# Antibody substitutions at a helical face of Pcc1

The target was the transcription factor Pcc1 from the fungal group Agaricomycotina, and the binder was an antibody Fv made of VH and VL domains. Every structure and outcome described here was predicted computationally, and nothing was measured at the bench.

Target sequence: MSGWHSVTIKVPFASSKHALIAKQVIDVDRELQPQAVKRELSVDGNNLIASFDTLTVRLARLTVNAFLENVDLVVRTIEGFGEDAEKPPVRSQS

Starting design: VH: QVQLVQSGAEVKKPGASVKVSCKAFGYSFTDSQIHWVRQAPGQGLEWVGWIIPYIGLTRYAQKFQGRVTMTRDTSISTAYMELSRLRSDDTAVYYCARSDIRIPSGADSWGQGTMVTVSS VL: DIQMTQSPSSVSASVGDRVTIACQASQYVSDELNWYQQRPGKAPQLLIYKASNLHSGVPSRFSGSGSGTDFTLTINSLQPEDFATYYCQQDYKGRVTFGGGTKLEIK

Modelled complex:
Amino acid sequence: MSGWHSVTIKVPFASSKHALIAKQVIDVDRELQPQAVKRELSVDGNNLIASFDTLTVRLARLTVNAFLENVDLVVRTIEGFGEDAEKPPVRSQS
Amino acid sequence: QVQLVQSGAEVKKPGASVKVSCKAFGYSFTDSQIHWVRQAPGQGLEWVGWIIPYIGLTRYAQKFQGRVTMTRDTSISTAYMELSRLRSDDTAVYYCARSDIRIPSGADSWGQGTMVTVSS
Amino acid sequence: DIQMTQSPSSVSASVGDRVTIACQASQYVSDELNWYQQRPGKAPQLLIYKASNLHSGVPSRFSGSGSGTDFTLTINSLQPEDFATYYCQQDYKGRVTFGGGTKLEIK
């Protein structure tokens, strides 16, 4: 066997829009060890799907943890910036 | 239905900067990914970068890193591309193009293009 | 950087002909490949997205195929309005590049 380890993570988002934004953000990240870690991101409905192939279990753990940290960052970014951009103006009585 | 309207032609000297605008009509600007693509006279299409207006995320082609800045103003549904330290080989038509961030479908709407001429 | 190589760079054909344009990526790009048509003096227009899906309003004589690194655009029964330049474009992992273009000339 080649010693490659495979992991698949499915992360639900509030909408397909948010899942696709997360994919675009996380896809920007450069893979630092491309000969030892291969990552593919896809979206199915509201779910971001991340598939990892790594040469070692340690690399699998590290890259999955980094991915989940990036997901958390994306969620916080969407809450911080997207919330205001999506709100329609509320007209007050004047 | 969907329309992107760009700012007018610009003539610049080498070393200057140019800022091109792209105003979106007919759809939600925050549901878009806006690409900037240029075409030198008689040449092919060259990707400059993109911005996702919803969160302000940008990505630039390596060739333009350090010289290009893409921004947006969601309140007026407008994206901007600024290119600095202009050279004569930056002479091109600059297009903005939109894809729907909700459904990956390629760049399905294009602006009319903005001619930027760099000459001394 | 992912380089996109189109072939041929130009082709002459007659109305009614079948034309095939190839696009090859220097690296794996999954099915993240789009095709655009640019008529003289006009902005590009989307034809095909994700290798094989026809964009709304595109005639069925256009078709796309391929995945990975090798992609093909086919025009069946060429029409006079198909005289244009065609570009492939990949956007795998957000790193966009265009092919060099293929100019289709009608004899």

Residues are numbered sequentially along each chain, rather than by an antibody convention. Binder residues carry a VH or VL label, and all others belong to the target.

In the starting model, the antibody lay along the target helix that runs through K17, I21, Q24 and V28. CDR-H1 and CDR-H3 gathered around the K17 end, where VH D31 formed a salt bridge. CDR-H2 followed the helix and reached across to a second helical stretch, from target T77 to E86. CDR-L3 met target D27 and the strand residues R39 and E40. Each design below was made from, and compared with, the best one so far, called the parent sequence.

1. VH R102L replaced a CDR-H3 arginine that rested against target K17. The calculation was indifferent to it, and the parent sequence stayed. Leucine lay against K17 as well, although neighboring VH I101 lost its contact with that lysine. The position apparently did not need a positive charge.

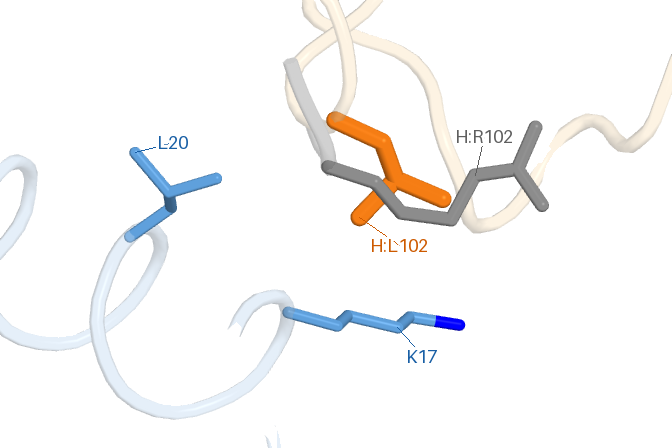
VH R102L beside target K17 and L20, with the old side chain in gray, the new one in orange and target residues in blue. Throughout, dashed lines are the polar contacts of just the one model drawn; the text goes by what most predictions agree on, which may be fewer bonds.

2. VH I55H/I101L changed two isoleucines, the first packed against target I21, T77 and I78, the second against K17. The pair was strongly disfavored by the calculation. No reliable binding pose emerged, so there were no new contacts to inspect. A polar histidine may have suited the largely hydrophobic patch poorly, but its effect could not be separated from the leucine's.

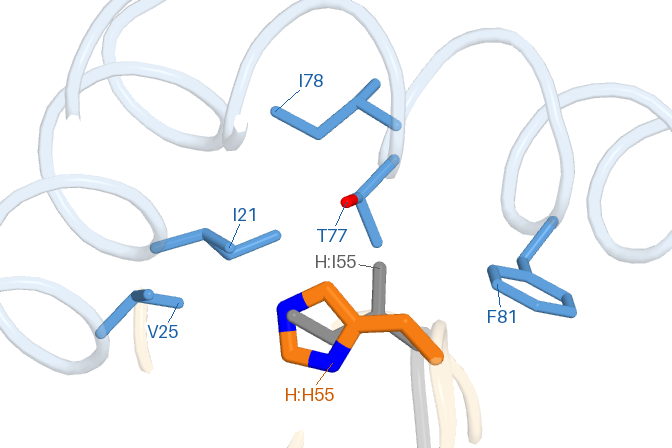
VH I55H overlaid on the parent's pose, with target I21, V25, T77, I78 and F81.

3. VH Y54A/I55L altered adjacent CDR-H2 residues. The tyrosine had touched target K17, I21, G82 and E86 and hydrogen-bonded to H18 and E86, while the isoleucine covered I21, T77 and I78. The calculation disfavored this design by a wide margin and could not place it with confidence. Losing the ring and its hydroxyl was a plausible cause, though the differently branched leucine may have contributed.

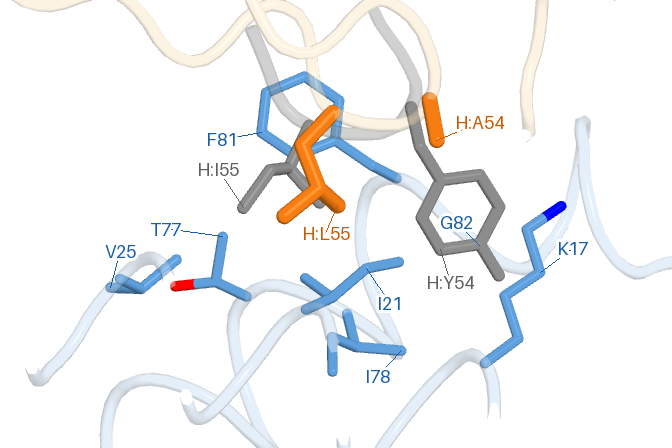
VH Y54A/I55L among target K17, I21, T77, I78 and G82.

4. VH I103Y put an aromatic ring where a CDR-H3 isoleucine had only grazed target L20. It was neither favored nor disfavored, and was not kept. The tyrosine found no lasting contact with the target, which suggested that extra bulk at this edge of the interface had little to work with.

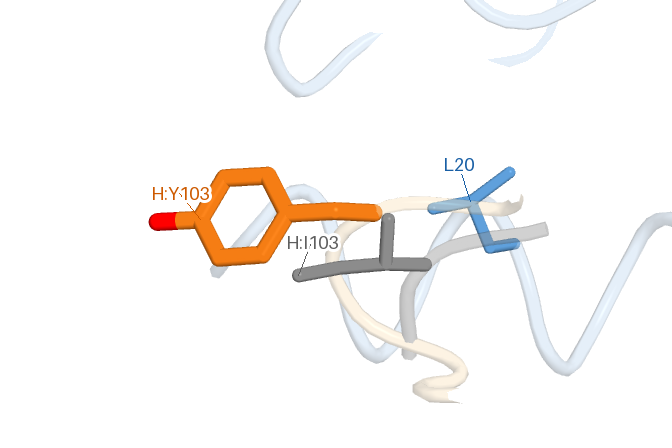
VH I103Y shown with target L20.

5. VH Y54I changed only the tyrosine that bridged target H18 and E86 and leaned on I21. The result was heavily disfavored by the calculation, with no dependable pose. Isoleucine is hydrophobic but has neither tyrosine's reach nor its hydroxyl, so a greasy side chain alone seemed insufficient here.

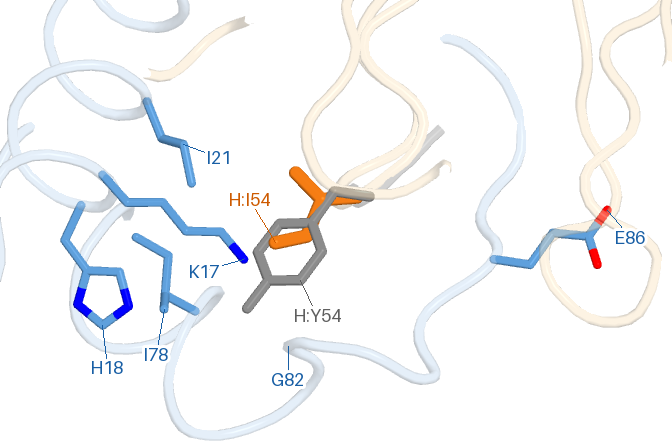
VH Y54I with target K17, H18, I21, I78, G82 and E86.

6. VH Y54D exchanged the same tyrosine, with its hydrogen bonds to target H18 and E86, for a short acidic residue. This too was strongly disfavored, and the antibody's placement became uncertain. Aspartate might have been repelled by E86, but since neutral isoleucine also fared badly, the simpler inference was that both lacked the tyrosine's combination of packing and hydrogen bonding.

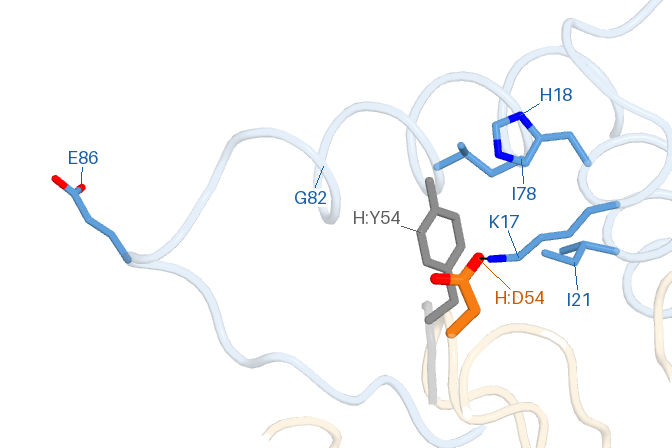
VH Y54D with target K17, H18, I21, I78, G82 and E86.

7. VH Q33D/A107L replaced a CDR-H1 glutamine that brushed target Q24 and a CDR-H3 alanine that had no consistent target contact. The calculation favored the pair, which became the parent sequence. VH D33 hydrogen-bonded to Q24, while VH L107 still made no stable contact. Elsewhere, VH Y54 picked up target A85 and VH I101 left K17. The new bond offered the most visible explanation, as a carboxylate readily accepts a hydrogen from glutamine's amide. However, the leucine could have acted indirectly by supporting its loop, and neither substitution was tried alone.

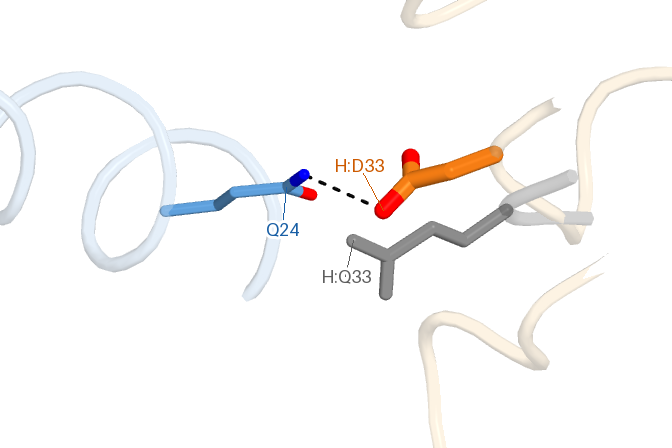
VH Q33D next to target Q24.

8. VH T30M/I55M introduced two methionines. In the new parent, the threonine hydrogen-bonded to target K17, both through backbone and side chain, and touched A85; the isoleucine sat on T77 and I78. This design was sharply disfavored by the calculation and gave no trustworthy complex. Flexible methionine may have fitted the hydrophobic patch less well than compact isoleucine, but the change at VH position 30 left the cause open.

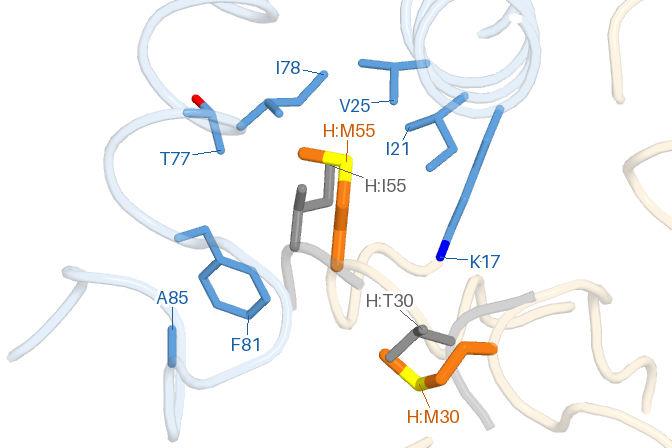
VH T30M/I55M with target K17, I21, T77, I78 and A85.

9. VH I52Y/Y54H enlarged an isoleucine that lay against target Q24 and put a smaller ring in place of the tyrosine spanning H18 and E86. The calculation came down heavily against the combination, and its pose was unresolved. Histidine may have been too short to bridge the two helices, tyrosine may have crowded Q24, or both.

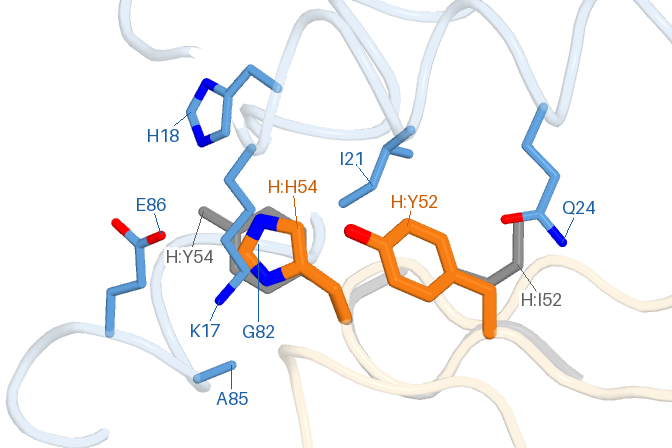
VH I52Y/Y54H overlaid on the parent's pose, with target H18, I21, Q24, G82 and E86.

10. VH T30I swapped the threonine that bonded to target K17 and touched A85 for a nonpolar residue with similar branching. The calculation showed no real preference, so the threonine stayed. Isoleucine gave up the hydrogen bonds to K17 and settled against A85 and E86. The added packing may have offset the lost polar contacts.

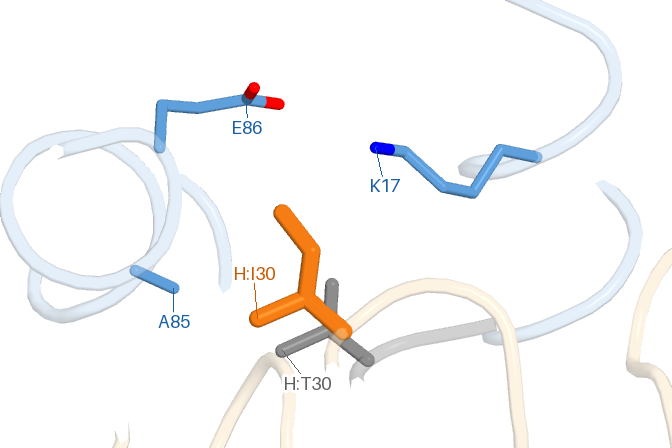
VH T30I near target K17, A85 and E86.

11. VL Y92A trimmed a CDR-L3 tyrosine that had hydrogen-bonded to target E40 in the starting design but only skimmed it in the current parent. The substitution was strongly disfavored by the calculation, leaving no credible pose. So light a contact did not explain so large an effect. The ring may have helped to hold the surrounding loops in shape.

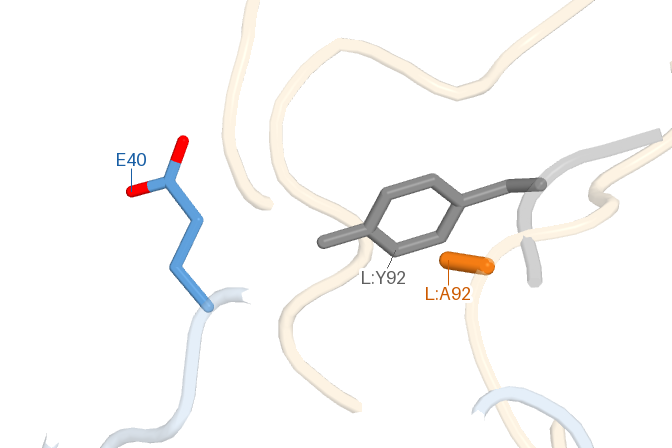
VL Y92A shown with target E40.

12. VL K93D reversed the charge of a lysine that lay against target D27 and hydrogen-bonded to the backbone of R39. The calculation disfavored it severely and did not settle on a binding mode. A likely reason was that aspartate brought a negative charge near D27 while removing the long side chain that could reach the strand and donate a hydrogen bond.

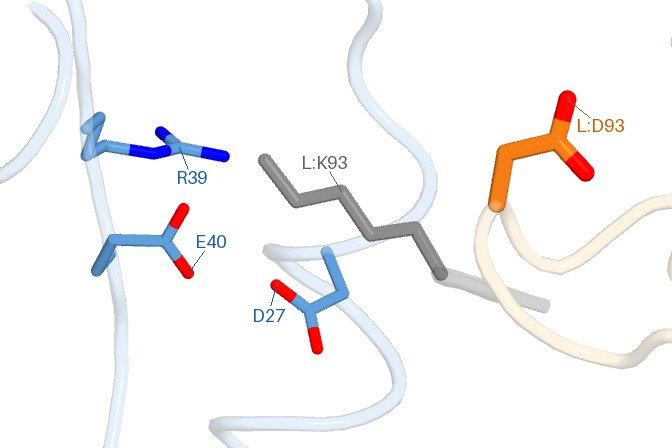
VL K93D overlaid on the parent's pose, with target D27, R39 and E40.

13. VH I52H/L57V changed the CDR-H2 residues resting on target Q24 and V25, respectively. Together they were strongly disfavored, and no contacts could be assigned reliably. Histidine added polarity and valine shortened the reach toward V25, so either could have loosened the nonpolar packing along the helix.

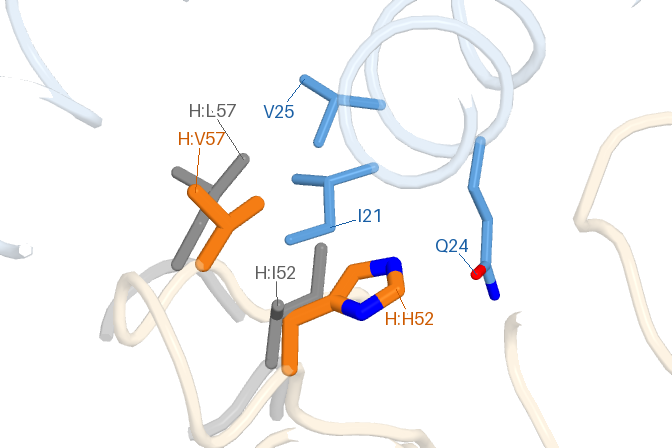
VH I52H/L57V alongside target I21, Q24 and V25.

14. VH I101G removed a CDR-H3 side chain that, in this parent, pressed against target I21. The design was disfavored by a large margin, and the calculation offered no convincing pose. Glycine probably left a gap over the hydrophobic helix surface, and it may also have made the loop more flexible.

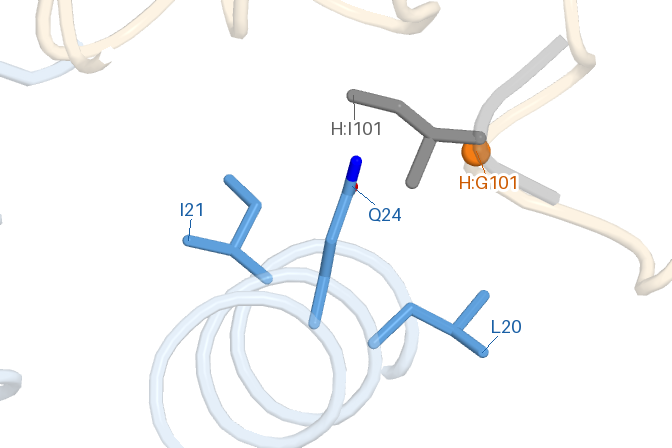
VH I101G with target L20, I21 and Q24.

15. VH D33N/R102L neutralized both the aspartate bonded to target Q24 and an arginine that by now only grazed L20. This design was favored by the calculation and became the parent sequence. Asparagine kept the hydrogen bond to Q24 and leucine packed against K17, while VH W50 lost its contact with V28 and VH I52 its contact with Q24. The hydrogen bond evidently needed no charge, and leucine could lie along the lysine's carbon chain without repelling it. Still, VH R102L alone had made little difference in design 1, on an earlier parent, so the gain could not be assigned to either substitution.

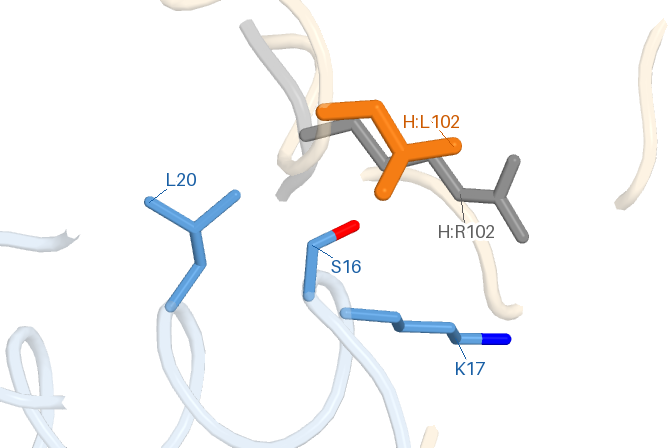
VH R102L beside target S16, K17 and L20.

16. VH L57F put an aromatic ring in place of the CDR-H2 leucine that touched target V25. The calculation favored the substitution, and it was carried forward. Phenylalanine kept the V25 contact and extended to V28, about one helical turn away. Its broader face probably covered the two valines more fully than leucine could.

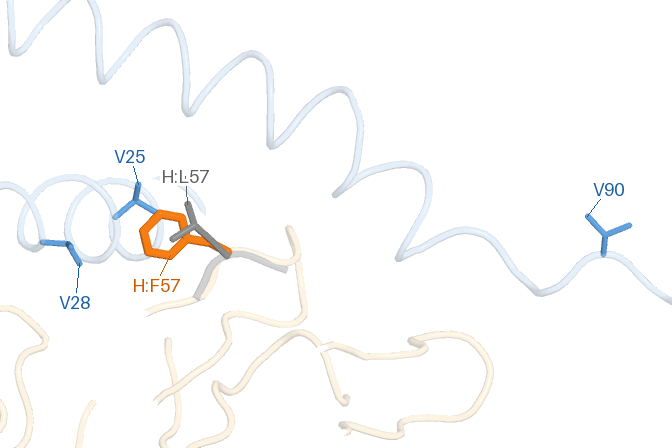
VH L57F with target V25, V28 and V90.

Design 16 was the best overall. It differed from the start by VH Q33N/L57F/R102L/A107L, was strongly favored over it by the calculation, and had a confidently predicted interface.

Final design: VH: QVQLVQSGAEVKKPGASVKVSCKAFGYSFTDSNIHWVRQAPGQGLEWVGWIIPYIGFTRYAQKFQGRVTMTRDTSISTAYMELSRLRSDDTAVYYCARSDILIPSGLDSWGQGTMVTVSS VL: DIQMTQSPSSVSASVGDRVTIACQASQYVSDELNWYQQRPGKAPQLLIYKASNLHSGVPSRFSGSGSGTDFTLTINSLQPEDFATYYCQQDYKGRVTFGGGTKLEIK

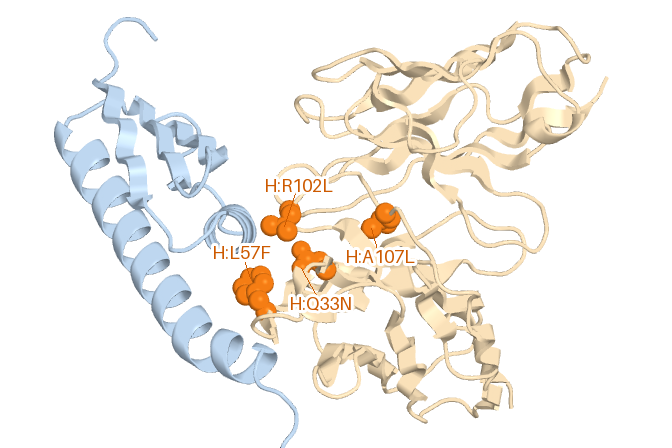
The whole final complex, with the target in pale blue, the binder in pale orange and the side chains of VH Q33N/L57F/R102L/A107L as orange spheres.

For this face of Pcc1, the predictions favored hydrophobic coverage of the helix, with hydrogen bonds around it. The clearest preference was for tyrosine at VH position 54, its ring against target I21 and its hydrogen bonds reaching H18 and E86. Phenylalanine was preferred to leucine at VH position 57, over V25 and V28, and isoleucine was much preferred to glycine at VH position 101, over L20 and I21. The isoleucines at VH positions 52 and 55 also looked worth keeping, although they were only ever changed alongside another residue.

Around that core, the favored designs had a short hydrogen-bonding partner for target Q24 at VH position 33, and they kept VL K93 near D27 and R39. They also kept VL Y92, which mattered more than its contacts suggested. VH positions 30, 102 and 103 each tolerated the single substitution tried there. The changes to avoid, according to the predictions, were replacing VH Y54 with a smaller residue, stripping the side chains from VH I101 or VL Y92, and putting an acid at VL position 93 beside target D27.